# Designing an antibody Fv against a DUF503 domain-containing protein

The target is a DUF503 domain-containing protein from Actinomycetota: MPAFVCLIEVRLHLNDSHDLKGKRKLLHSLKAQLRQRFGASVAEVDGHDTWQRTTLVCALVGGGDVGRRADDLERHVEARCPDGCIFERDLLSLADIRG

The starting Fv, numbered sequentially along each chain: VH: EVQLVQSGAEVKKPGSSVKVSCKASGGTFSNYAISWVRQAPGQGLEWMGGIVDNFGVINYAQKFQGRVTITADESTSTAYMELSSLRSEDTAVYYCARAGKGRSSSFASWGQGTLVTVSS VL: NFMLTQPHSVSESPGKTVTISCTRSSGGIGGRGVYWYQQRPGSAPTTVIYRDDKRASGVPDRFSGSIDSSSNSASLTISGLKTEDEADYYCQSSSLIKRVIVFGGGTKLTVL

In silico complex, binder last:
Amino acid sequence: MPAFVCLIEVRLHLNDSHDLKGKRKLLHSLKAQLRQRFGASVAEVDGHDTWQRTTLVCALVGGGDVGRRADDLERHVEARCPDGCIFERDLLSLADIRG
Amino acid sequence: EVQLVQSGAEVKKPGSSVKVSCKASGGTFSNYAISWVRQAPGQGLEWMGGIVDNFGVINYAQKFQGRVTITADESTSTAYMELSSLRSEDTAVYYCARAGKGRSSSFASWGQGTLVTVSS
Amino acid sequence: NFMLTQPHSVSESPGKTVTISCTRSSGGIGGRGVYWYQQRPGSAPTTVIYRDDKRASGVPDRFSGSIDSSSNSASLTISGLKTEDEADYYCQSSSLIKRVIVFGGGTKLTVL
Repeated sequence: MPAFVCLIEVRLHLNDSHDLKGKRKLLHSLKAQLRQRFGASVAEVDGHDTWQRTTLVCALVGGGDVGRRADDLERHVEARCPDGCIFERDLLSLADIRG
Repeated sequence: EVQLVQSGAEVKKPGSSVKVSCKASGGTFSNYAISWVRQAPGQGLEWMGGIVDNFGVINYAQKFQGRVTITADESTSTAYMELSSLRSEDTAVYYCARAGKGRSSSFASWGQGTLVTVSS
Repeated sequence: NFMLTQPHSVSESPGKTVTISCTRSSGGIGGRGVYWYQQRPGSAPTTVIYRDDKRASGVPDRFSGSIDSSSNSASLTISGLKTEDEADYYCQSSSLIKRVIVFGGGTKLTVL
């Protein structure tokens, strides 16, 4: 049974209408949703004092459906950040990871 | 729509360097969006370097590591590619290309190309 | 790094359908990361397909892109082939872990 890891880098552009507290609340809610709805492991990677742009790194582990789950995750994020979601993705088999 | 205009053709001797410019016009320039691609006569496209992830770090193809430098000046909306220690096999058309919305590792717009000829 | 393998050339008659393949050697293909470029002689490349299967602005709907996960390949399909489609076609993908962008070797399409 093949297993895959899908890495997804998400760059979010948050509007200037959010202050720092509002940004943190939005990001906390979004990360929780990605974890609970898609089973993703999620880490925030800060751009050092830049609340208008945030990078999330997501990982999905699974079988042949992991690509579809990644697509669904990206669609979910796009709906909540229409002005600036940038996605990059790798799909890795266990063989790709082991070398 | 952003248009990319490159500097003119150059003839260089082996061992020298070339610096090609790529000016963005008609829009907002972002330095993380520009990559460089070359094409030797009769050959395919070859990525030289640019930004491939969402962290904005310039990466270079292994073949060019140590010889190529990619820089940008946001005040003039201009990206640069400098290739050093030129050899005859570096004769090629050099393109700049801008990433599309949604992916940093894509090319939505291309410059017109700059022919660099390396001959003794 | 990974490679993207394309046929060196394909040919077909006007009005027919041609498919150009692009096979990735390691790491998964697709994931909205496959792009196709058209290059006519003497011209810079132009984007025809982005994010696996989406047509760039101004590209006729007879151009389509697809992914076959089982063979780890992408395809560019051109139906209703016209003489103006004669060009070189390149696929492109990337790897975040290797931090590279890779083009396929290119396919010369001849319309006879």

All structures and outcomes here are predictions from a structural model, plausible but not verified by measurement.

## Round 1: heavy-chain Y32->G

Heavy-chain Y32, in CDR-H1, has no consistent contact with the target. What happens when glycine replaces it?

Result: The change is computed to be unfavorable, so the starting design remains the parent, the running best on which changes are made. The variant cannot be placed reliably on the target. Contacts do not explain this, though the ring may support the surrounding loops.

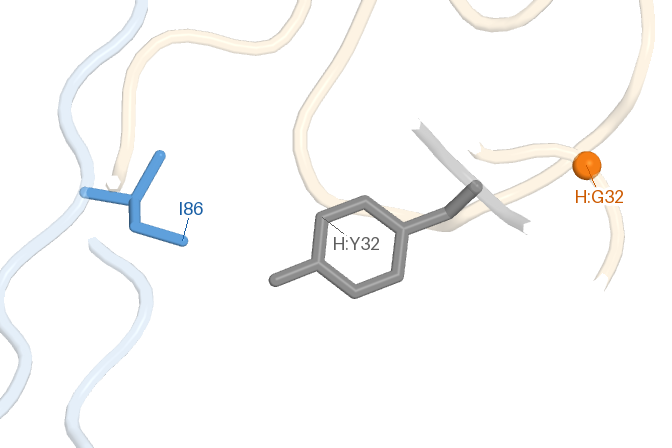
Heavy-chain Y32->G laid onto the parent's pose, with the old side chain gray, the new residue orange and target I86 blue. The close-ups each come from a single predicted structure, whose polar contacts are dashed; some don't hold up in repeat predictions, and the text doesn't count them.

## Round 2: heavy-chain V52->M

In CDR-H2, heavy-chain V52 only grazes target E88. How does a longer, more flexible methionine fare?

Result: Methionine is computed to be favorable and is carried forward. It lightly touches target R11, and the loop sits differently: heavy-chain N54 trades hydrogen bonds with target E9, R11 and I86 for one with target R53. The gain may owe more to this repositioning than to methionine's own contact.

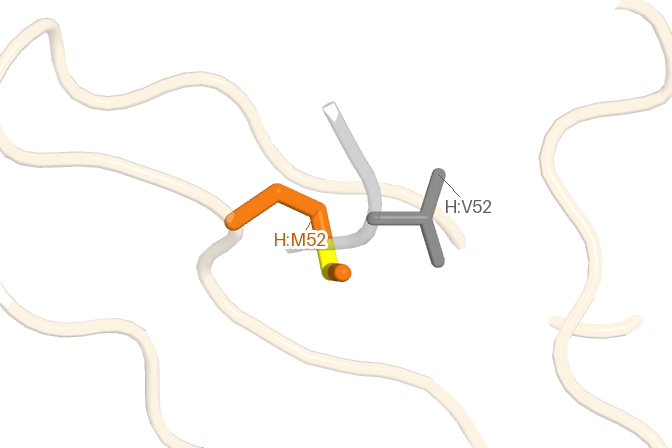
Heavy-chain V52->M, with the old binder laid onto the new pose.

## Round 3: light-chain G31->D

Light-chain G31, in CDR-L1, brushes target R89. What does an aspartate do beside that arginine?

Result: It is computed to be strongly unfavorable, and the parent stays. No reliable pose emerges. There may be too little room for a side chain, or nearby target D90 may repel the added negative charge.

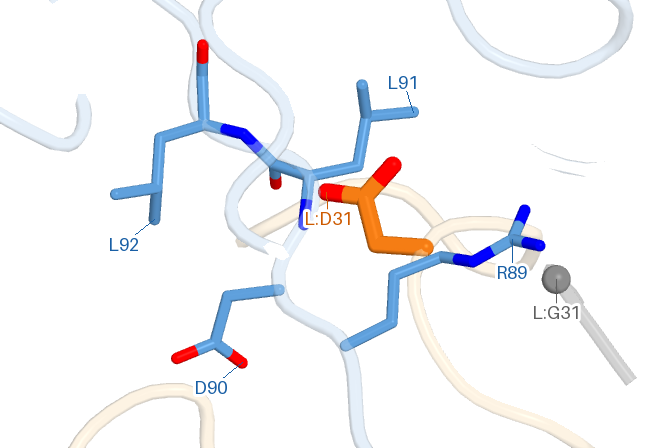
Light-chain G31->D laid onto the parent's pose, with target R89, D90, L91 and L92.

## Round 4: heavy-chain S30->R + N54->L

Heavy-chain S30, in CDR-H1, makes no lasting target contact, while heavy-chain N54, in CDR-H2, hydrogen-bonds through its backbone to target R53. What follows from adding a positive charge at one and a hydrophobic side chain at the other?

Result: The pair is computed to be strongly unfavorable and is dropped. The model finds no dependable placement, and this round cannot assign the loss to either change.

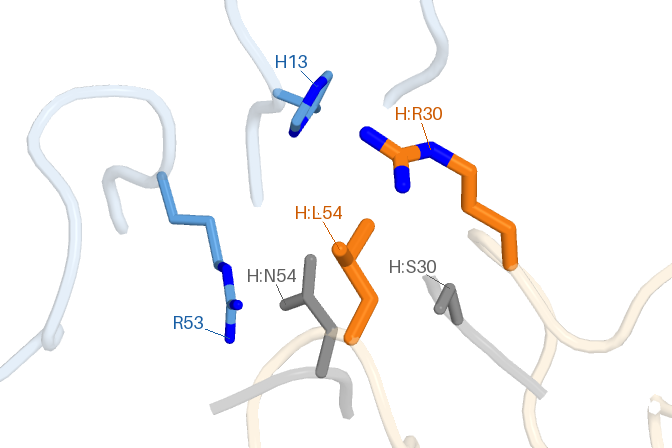
Heavy-chain S30->R + N54->L, with target H13 and R53.

## Round 5: heavy-chain D53->P + N54->L

In CDR-H2, heavy-chain D53 rests against target R11, and heavy-chain N54 has its backbone bond to target R53. How does the loop respond to proline and leucine?

Result: Computed to be favorable, this variant becomes the parent. Proline has no steady target contact, while leucine keeps the backbone bond and lies against target H13. Light-chain R32 gains packing with target R68 and D71, although heavy-chain S104 and S105 lose backbone bonds to target E88. Proline restricts the backbone and may hold the loop in a shape that suits leucine.

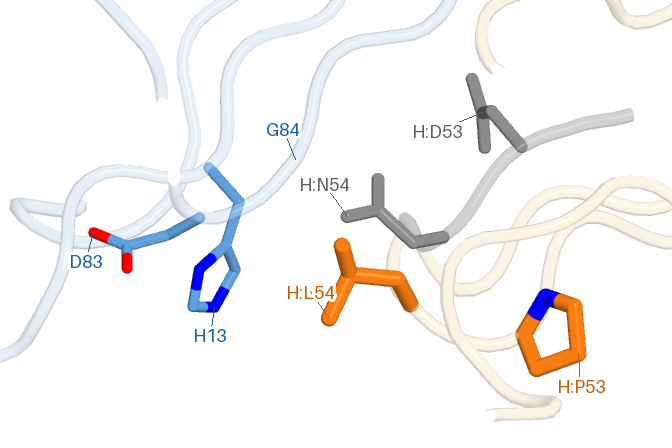
Heavy-chain D53->P + N54->L, the old binder laid onto the new pose, with target H13, D83 and G84.

## Round 6: heavy-chain G102->W

Heavy-chain G102, in CDR-H3, forms a backbone-to-backbone hydrogen bond with F87 on a target strand. What does a large aromatic side chain do here?

Result: Tryptophan is computed to be unfavorable, so glycine stays. The new residue keeps the backbone bond, hydrogen-bonds to target E78 and packs against target E78, G84, C85 and F87. However, heavy-chain S105 and light-chain S94 both lose hydrogen bonds to target E88, suggesting that the bulk displaces its neighbors.

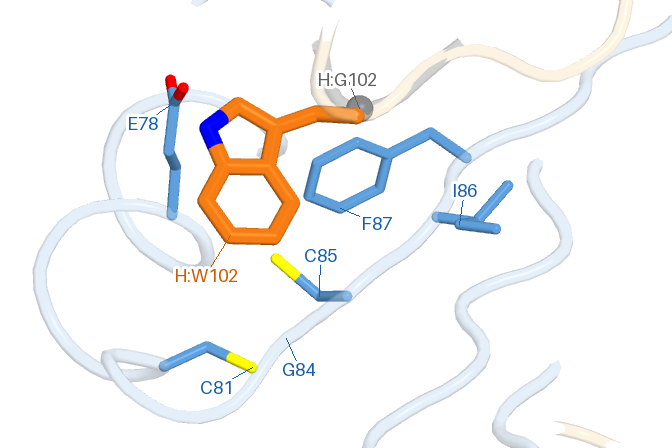
Heavy-chain G102->W, with target E78, C81, G84, C85, I86 and F87.

## Round 7: heavy-chain G56->Y

Heavy-chain G56, in CDR-H2, just reaches target R53. What comes of putting a tyrosine there?

Result: The effect is computed to be neutral, and the parent is kept. Both the tyrosine and heavy-chain F55 now lie against target R53. Aromatic rings often pair well with arginine, but here the extra contact brings no clear gain.

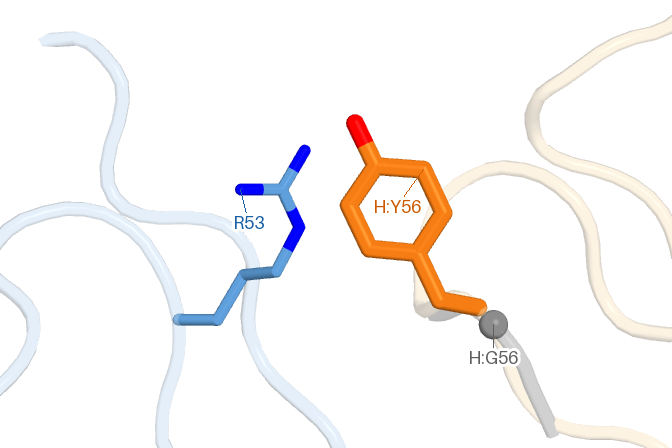
Heavy-chain G56->Y, with target R53.

## Round 8: heavy-chain F55->N + light-chain G30->L

Heavy-chain F55, in CDR-H2, nestles against target R11, L12, H13 and I86. Light-chain G30, in CDR-L1, skims target L91. What if the first becomes small and polar and the second larger and hydrophobic?

Result: Together they are computed to be strongly unfavorable, and neither is retained. The variant has no trustworthy pose. Losing the ring's broad packing is a plausible cause, but leucine could also disturb CDR-L1.

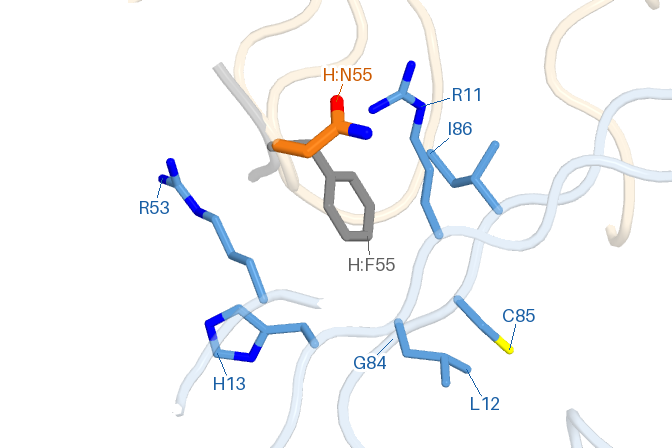
Heavy-chain F55->N laid onto the parent's pose, with target residues including R11, L12, H13 and I86.

## Round 9: light-chain I29->Y

Light-chain I29, in CDR-L1, has only a glancing contact with target L91. How does tyrosine compare?

Result: The two are computed to be about equal, and isoleucine remains. Tyrosine finds no steady partner on the target. CDR-H3 gains hydrogen bonds to target F87 and E88 while CDR-L1 loses bonds to target R89 and D96, shifts that may cancel.

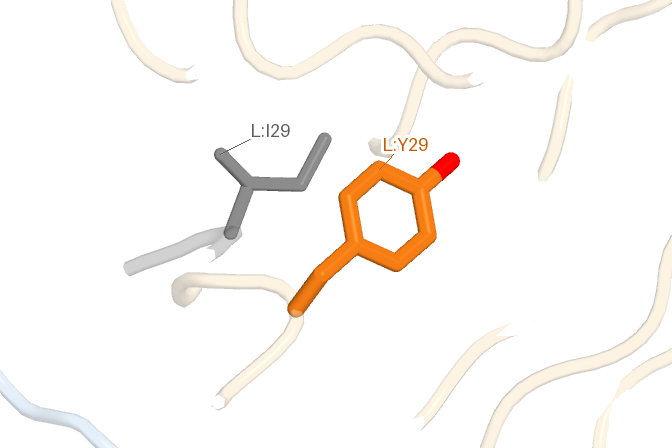
A close-up of light-chain I29->Y.

## Round 10: heavy-chain S105->K

Heavy-chain S105, in CDR-H3, hydrogen-bonds to target E88. What happens when a positively charged lysine faces that glutamate?

Result: Lysine is computed to be unfavorable and is not kept. It packs against target E88 and forms a salt bridge with it. Light-chain R32 gains a salt bridge to target D90 but loses packing with target R68 and D71, and light-chain G28 loses its backbone bond to target L91. Accommodating the longer side chain probably shifts the light chain.

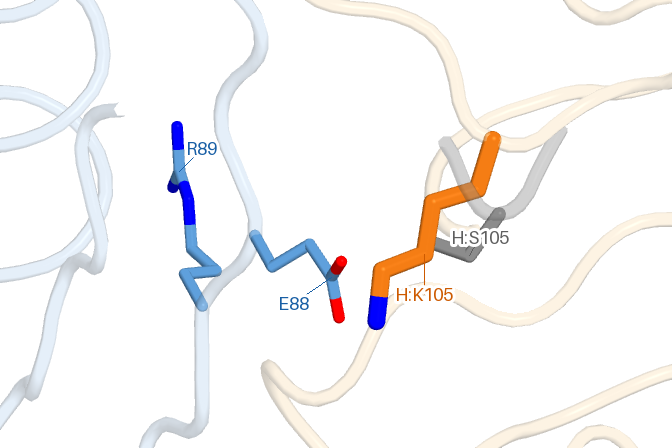
Heavy-chain S105->K, with target E88 and R89.

## Round 11: heavy-chain S104->R

The adjacent heavy-chain S104 also hydrogen-bonds to target E88. How does arginine fare at this position?

Result: This change is computed to be unfavorable too, leaving the parent in place. Arginine packs and forms a salt bridge with target E88, but heavy-chain S105 loses its bond to that residue and light-chain R99 loses its salt bridge to target E9. Small polar residues seem to fit this network better than long charged ones.

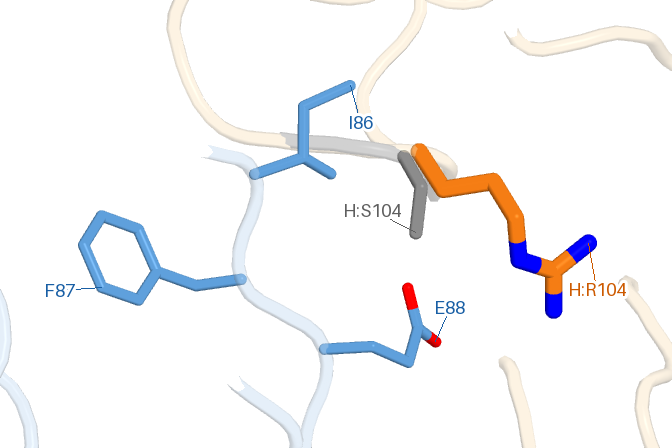
Heavy-chain S104->R, with target I86, F87 and E88.

## Round 12: light-chain R32->T + S94->G

Light-chain R32, in CDR-L1, lies against target helix residues G67, R68 and D71, forming a salt bridge with the aspartate while close to the arginine's like charge. Light-chain S94, in CDR-L3, hydrogen-bonds to target E88. What does shortening both do?

Result: The pair is computed to be roughly neutral, and the parent stands. Threonine packs against target E88 instead of the helix, and glycine has no regular contact. The backbone bond to target L91 passes from light-chain G28 to G31. This rearrangement, along with relief of charge repulsion, may offset the lost bonds.

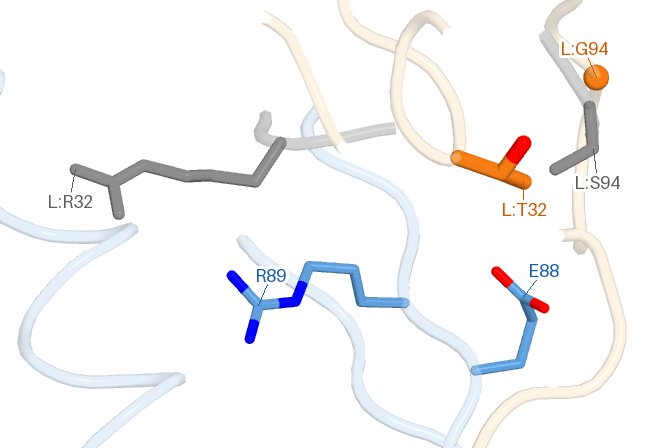
Light-chain R32->T + S94->G, the old binder laid onto the new pose, with target E88 and R89.

## Round 13: light-chain S26->R + G27->S

In CDR-L1, light-chain S26 grazes target D96, and the backbone of light-chain G27 hydrogen-bonds to it. What do arginine and serine do near this acidic loop residue?

Result: They are computed to make little difference and are set aside. Arginine makes no stable contact, and serine only brushes target D96. Hydrogen bonds to target L91 and E88 also disappear, so this edge of the interface appears to tolerate some rearrangement.

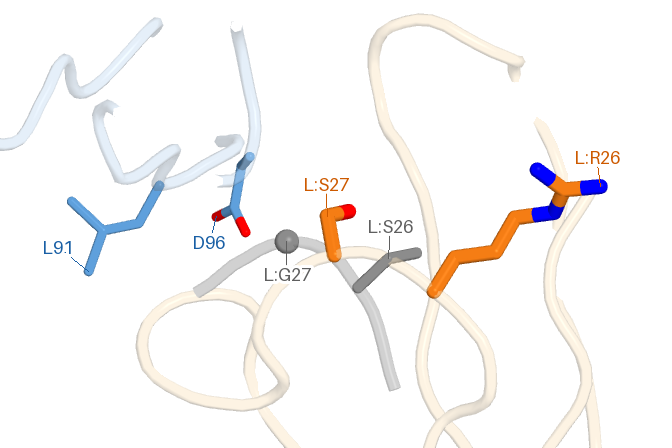
Light-chain S26->R + G27->S, with target L91 and D96.

## Round 14: heavy-chain S30->R

Heavy-chain S30, in CDR-H1, still has no consistent target contact. What does arginine do as a single change to the present parent?

Result: It is computed to be favorable and joins the parent. Arginine only lightly touches target H13, while heavy-chain L54 gains packing against target G84 and light-chain S94 loses its bond to target E88. The benefit may be indirect, through the seating of CDR-H2. This design differs from the round 4 variant only by heavy-chain D53->P, so that change matters greatly alongside heavy-chain R30 and L54.

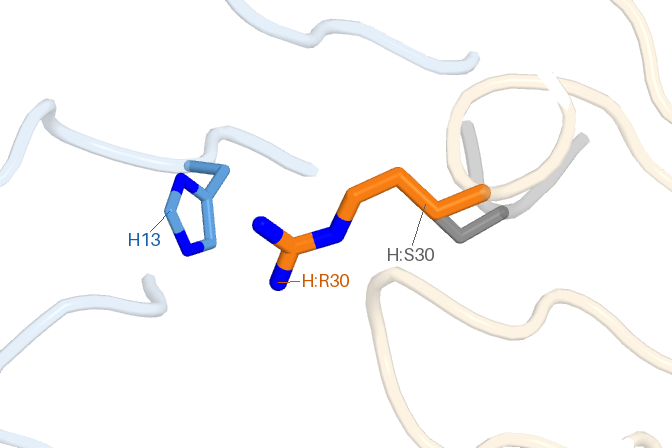
Heavy-chain S30->R, with target H13.

## Round 15: light-chain S94->G

Light-chain S94, in CDR-L3, now makes just a faint contact with target D90. What happens when its side chain is removed?

Result: Removal is computed to be unfavorable, so serine stays. Glycine has no steady contact, light-chain R32 loses its salt bridge to target D71 and packing with target R68, and light-chain I97 loses packing with target D90. Serine may help position these neighbors, which could matter less in round 12, where light-chain R32 is replaced as well.

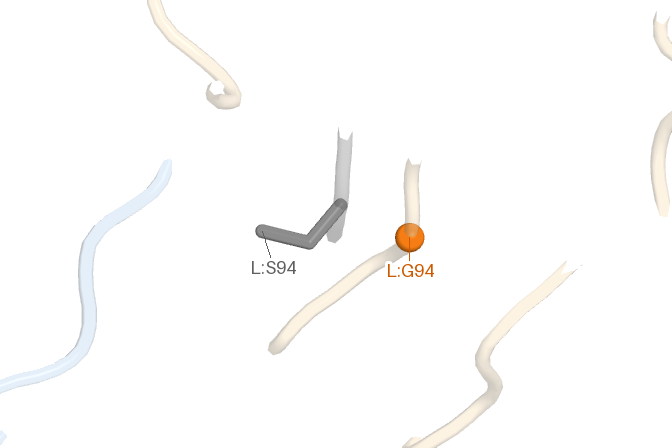
A close-up of light-chain S94->G.

## Round 16: heavy-chain L54->Q

Heavy-chain L54, in CDR-H2, sits against target H13 and G84 and bonds through its backbone to target R53. How does polar glutamine compare?

Result: Glutamine is computed to be unfavorable, and leucine is retained. It keeps the contacts with target H13 and R53 and adds a hydrogen bond to the backbone of target D83, but no longer packs against target G84. The new bond may not repay the lost packing and the cost of taking an amide out of water.

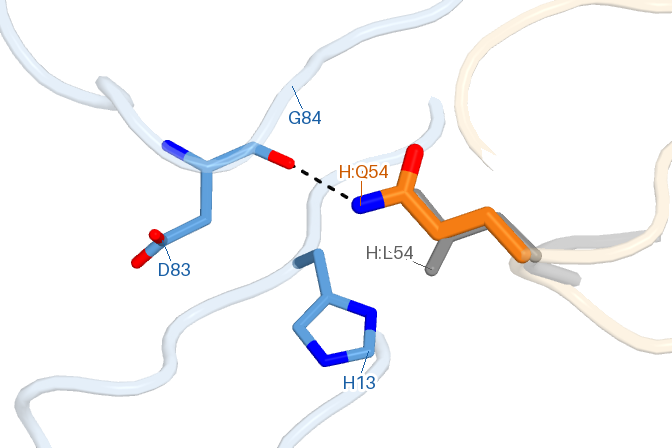
Heavy-chain L54->Q, with target H13, D83 and G84.

## What this target wants from a binder

The best design comes from round 14 and carries heavy-chain S30->R + V52->M + D53->P + N54->L. It is computed to be far more favorable than the start, with moderate confidence in its predicted interface.

Its sequence: VH: EVQLVQSGAEVKKPGSSVKVSCKASGGTFRNYAISWVRQAPGQGLEWMGGIMPLFGVINYAQKFQGRVTITADESTSTAYMELSSLRSEDTAVYYCARAGKGRSSSFASWGQGTLVTVSS VL: NFMLTQPHSVSESPGKTVTISCTRSSGGIGGRGVYWYQQRPGSAPTTVIYRDDKRASGVPDRFSGSIDSSSNSASLTISGLKTEDEADYYCQSSSLIKRVIVFGGGTKLTVL

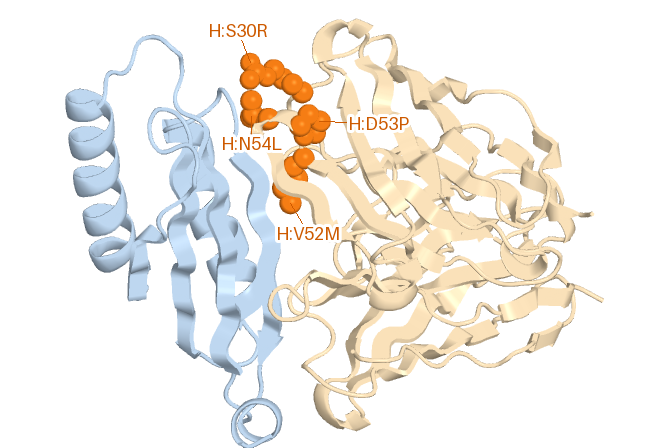
The whole final complex, with the target pale blue, the binder pale orange and the side chains that differ from the start as orange spheres.

In CDR-H2, the predictions favor hydrophobic side chains. Heavy-chain M52, L54, F55 and V57 together cover target R11, L12, H13, G84 and I86. Heavy-chain P53 and R30 are favored with them despite making little direct contact.

Along the target strand from F87 to L92, they favor small residues that allow close hydrogen bonding: heavy-chain G102 to target F87, heavy-chain S104 and S105 at target E88, and light-chain G31 and G28 to target R89 and L91. Hydrophobic light-chain L96 and I97 pack around target L7 and D90, with serine preferred at nearby light-chain position 94. Arginines meet the surrounding acids: heavy-chain R103 pairs with target E74, light-chain R32 and R51 with target D71, and light-chain R99 with target E9.

The predictions disfavor tryptophan at heavy-chain 102, long positive side chains at heavy-chain 104 and 105, glutamine at heavy-chain 54, aspartate at light-chain 31 and glycine at heavy-chain 32. Replacing heavy-chain F55 also looks risky, though it is tested only in a pair. Overall, they favor keeping the existing network seated over adding a local contact that disturbs it.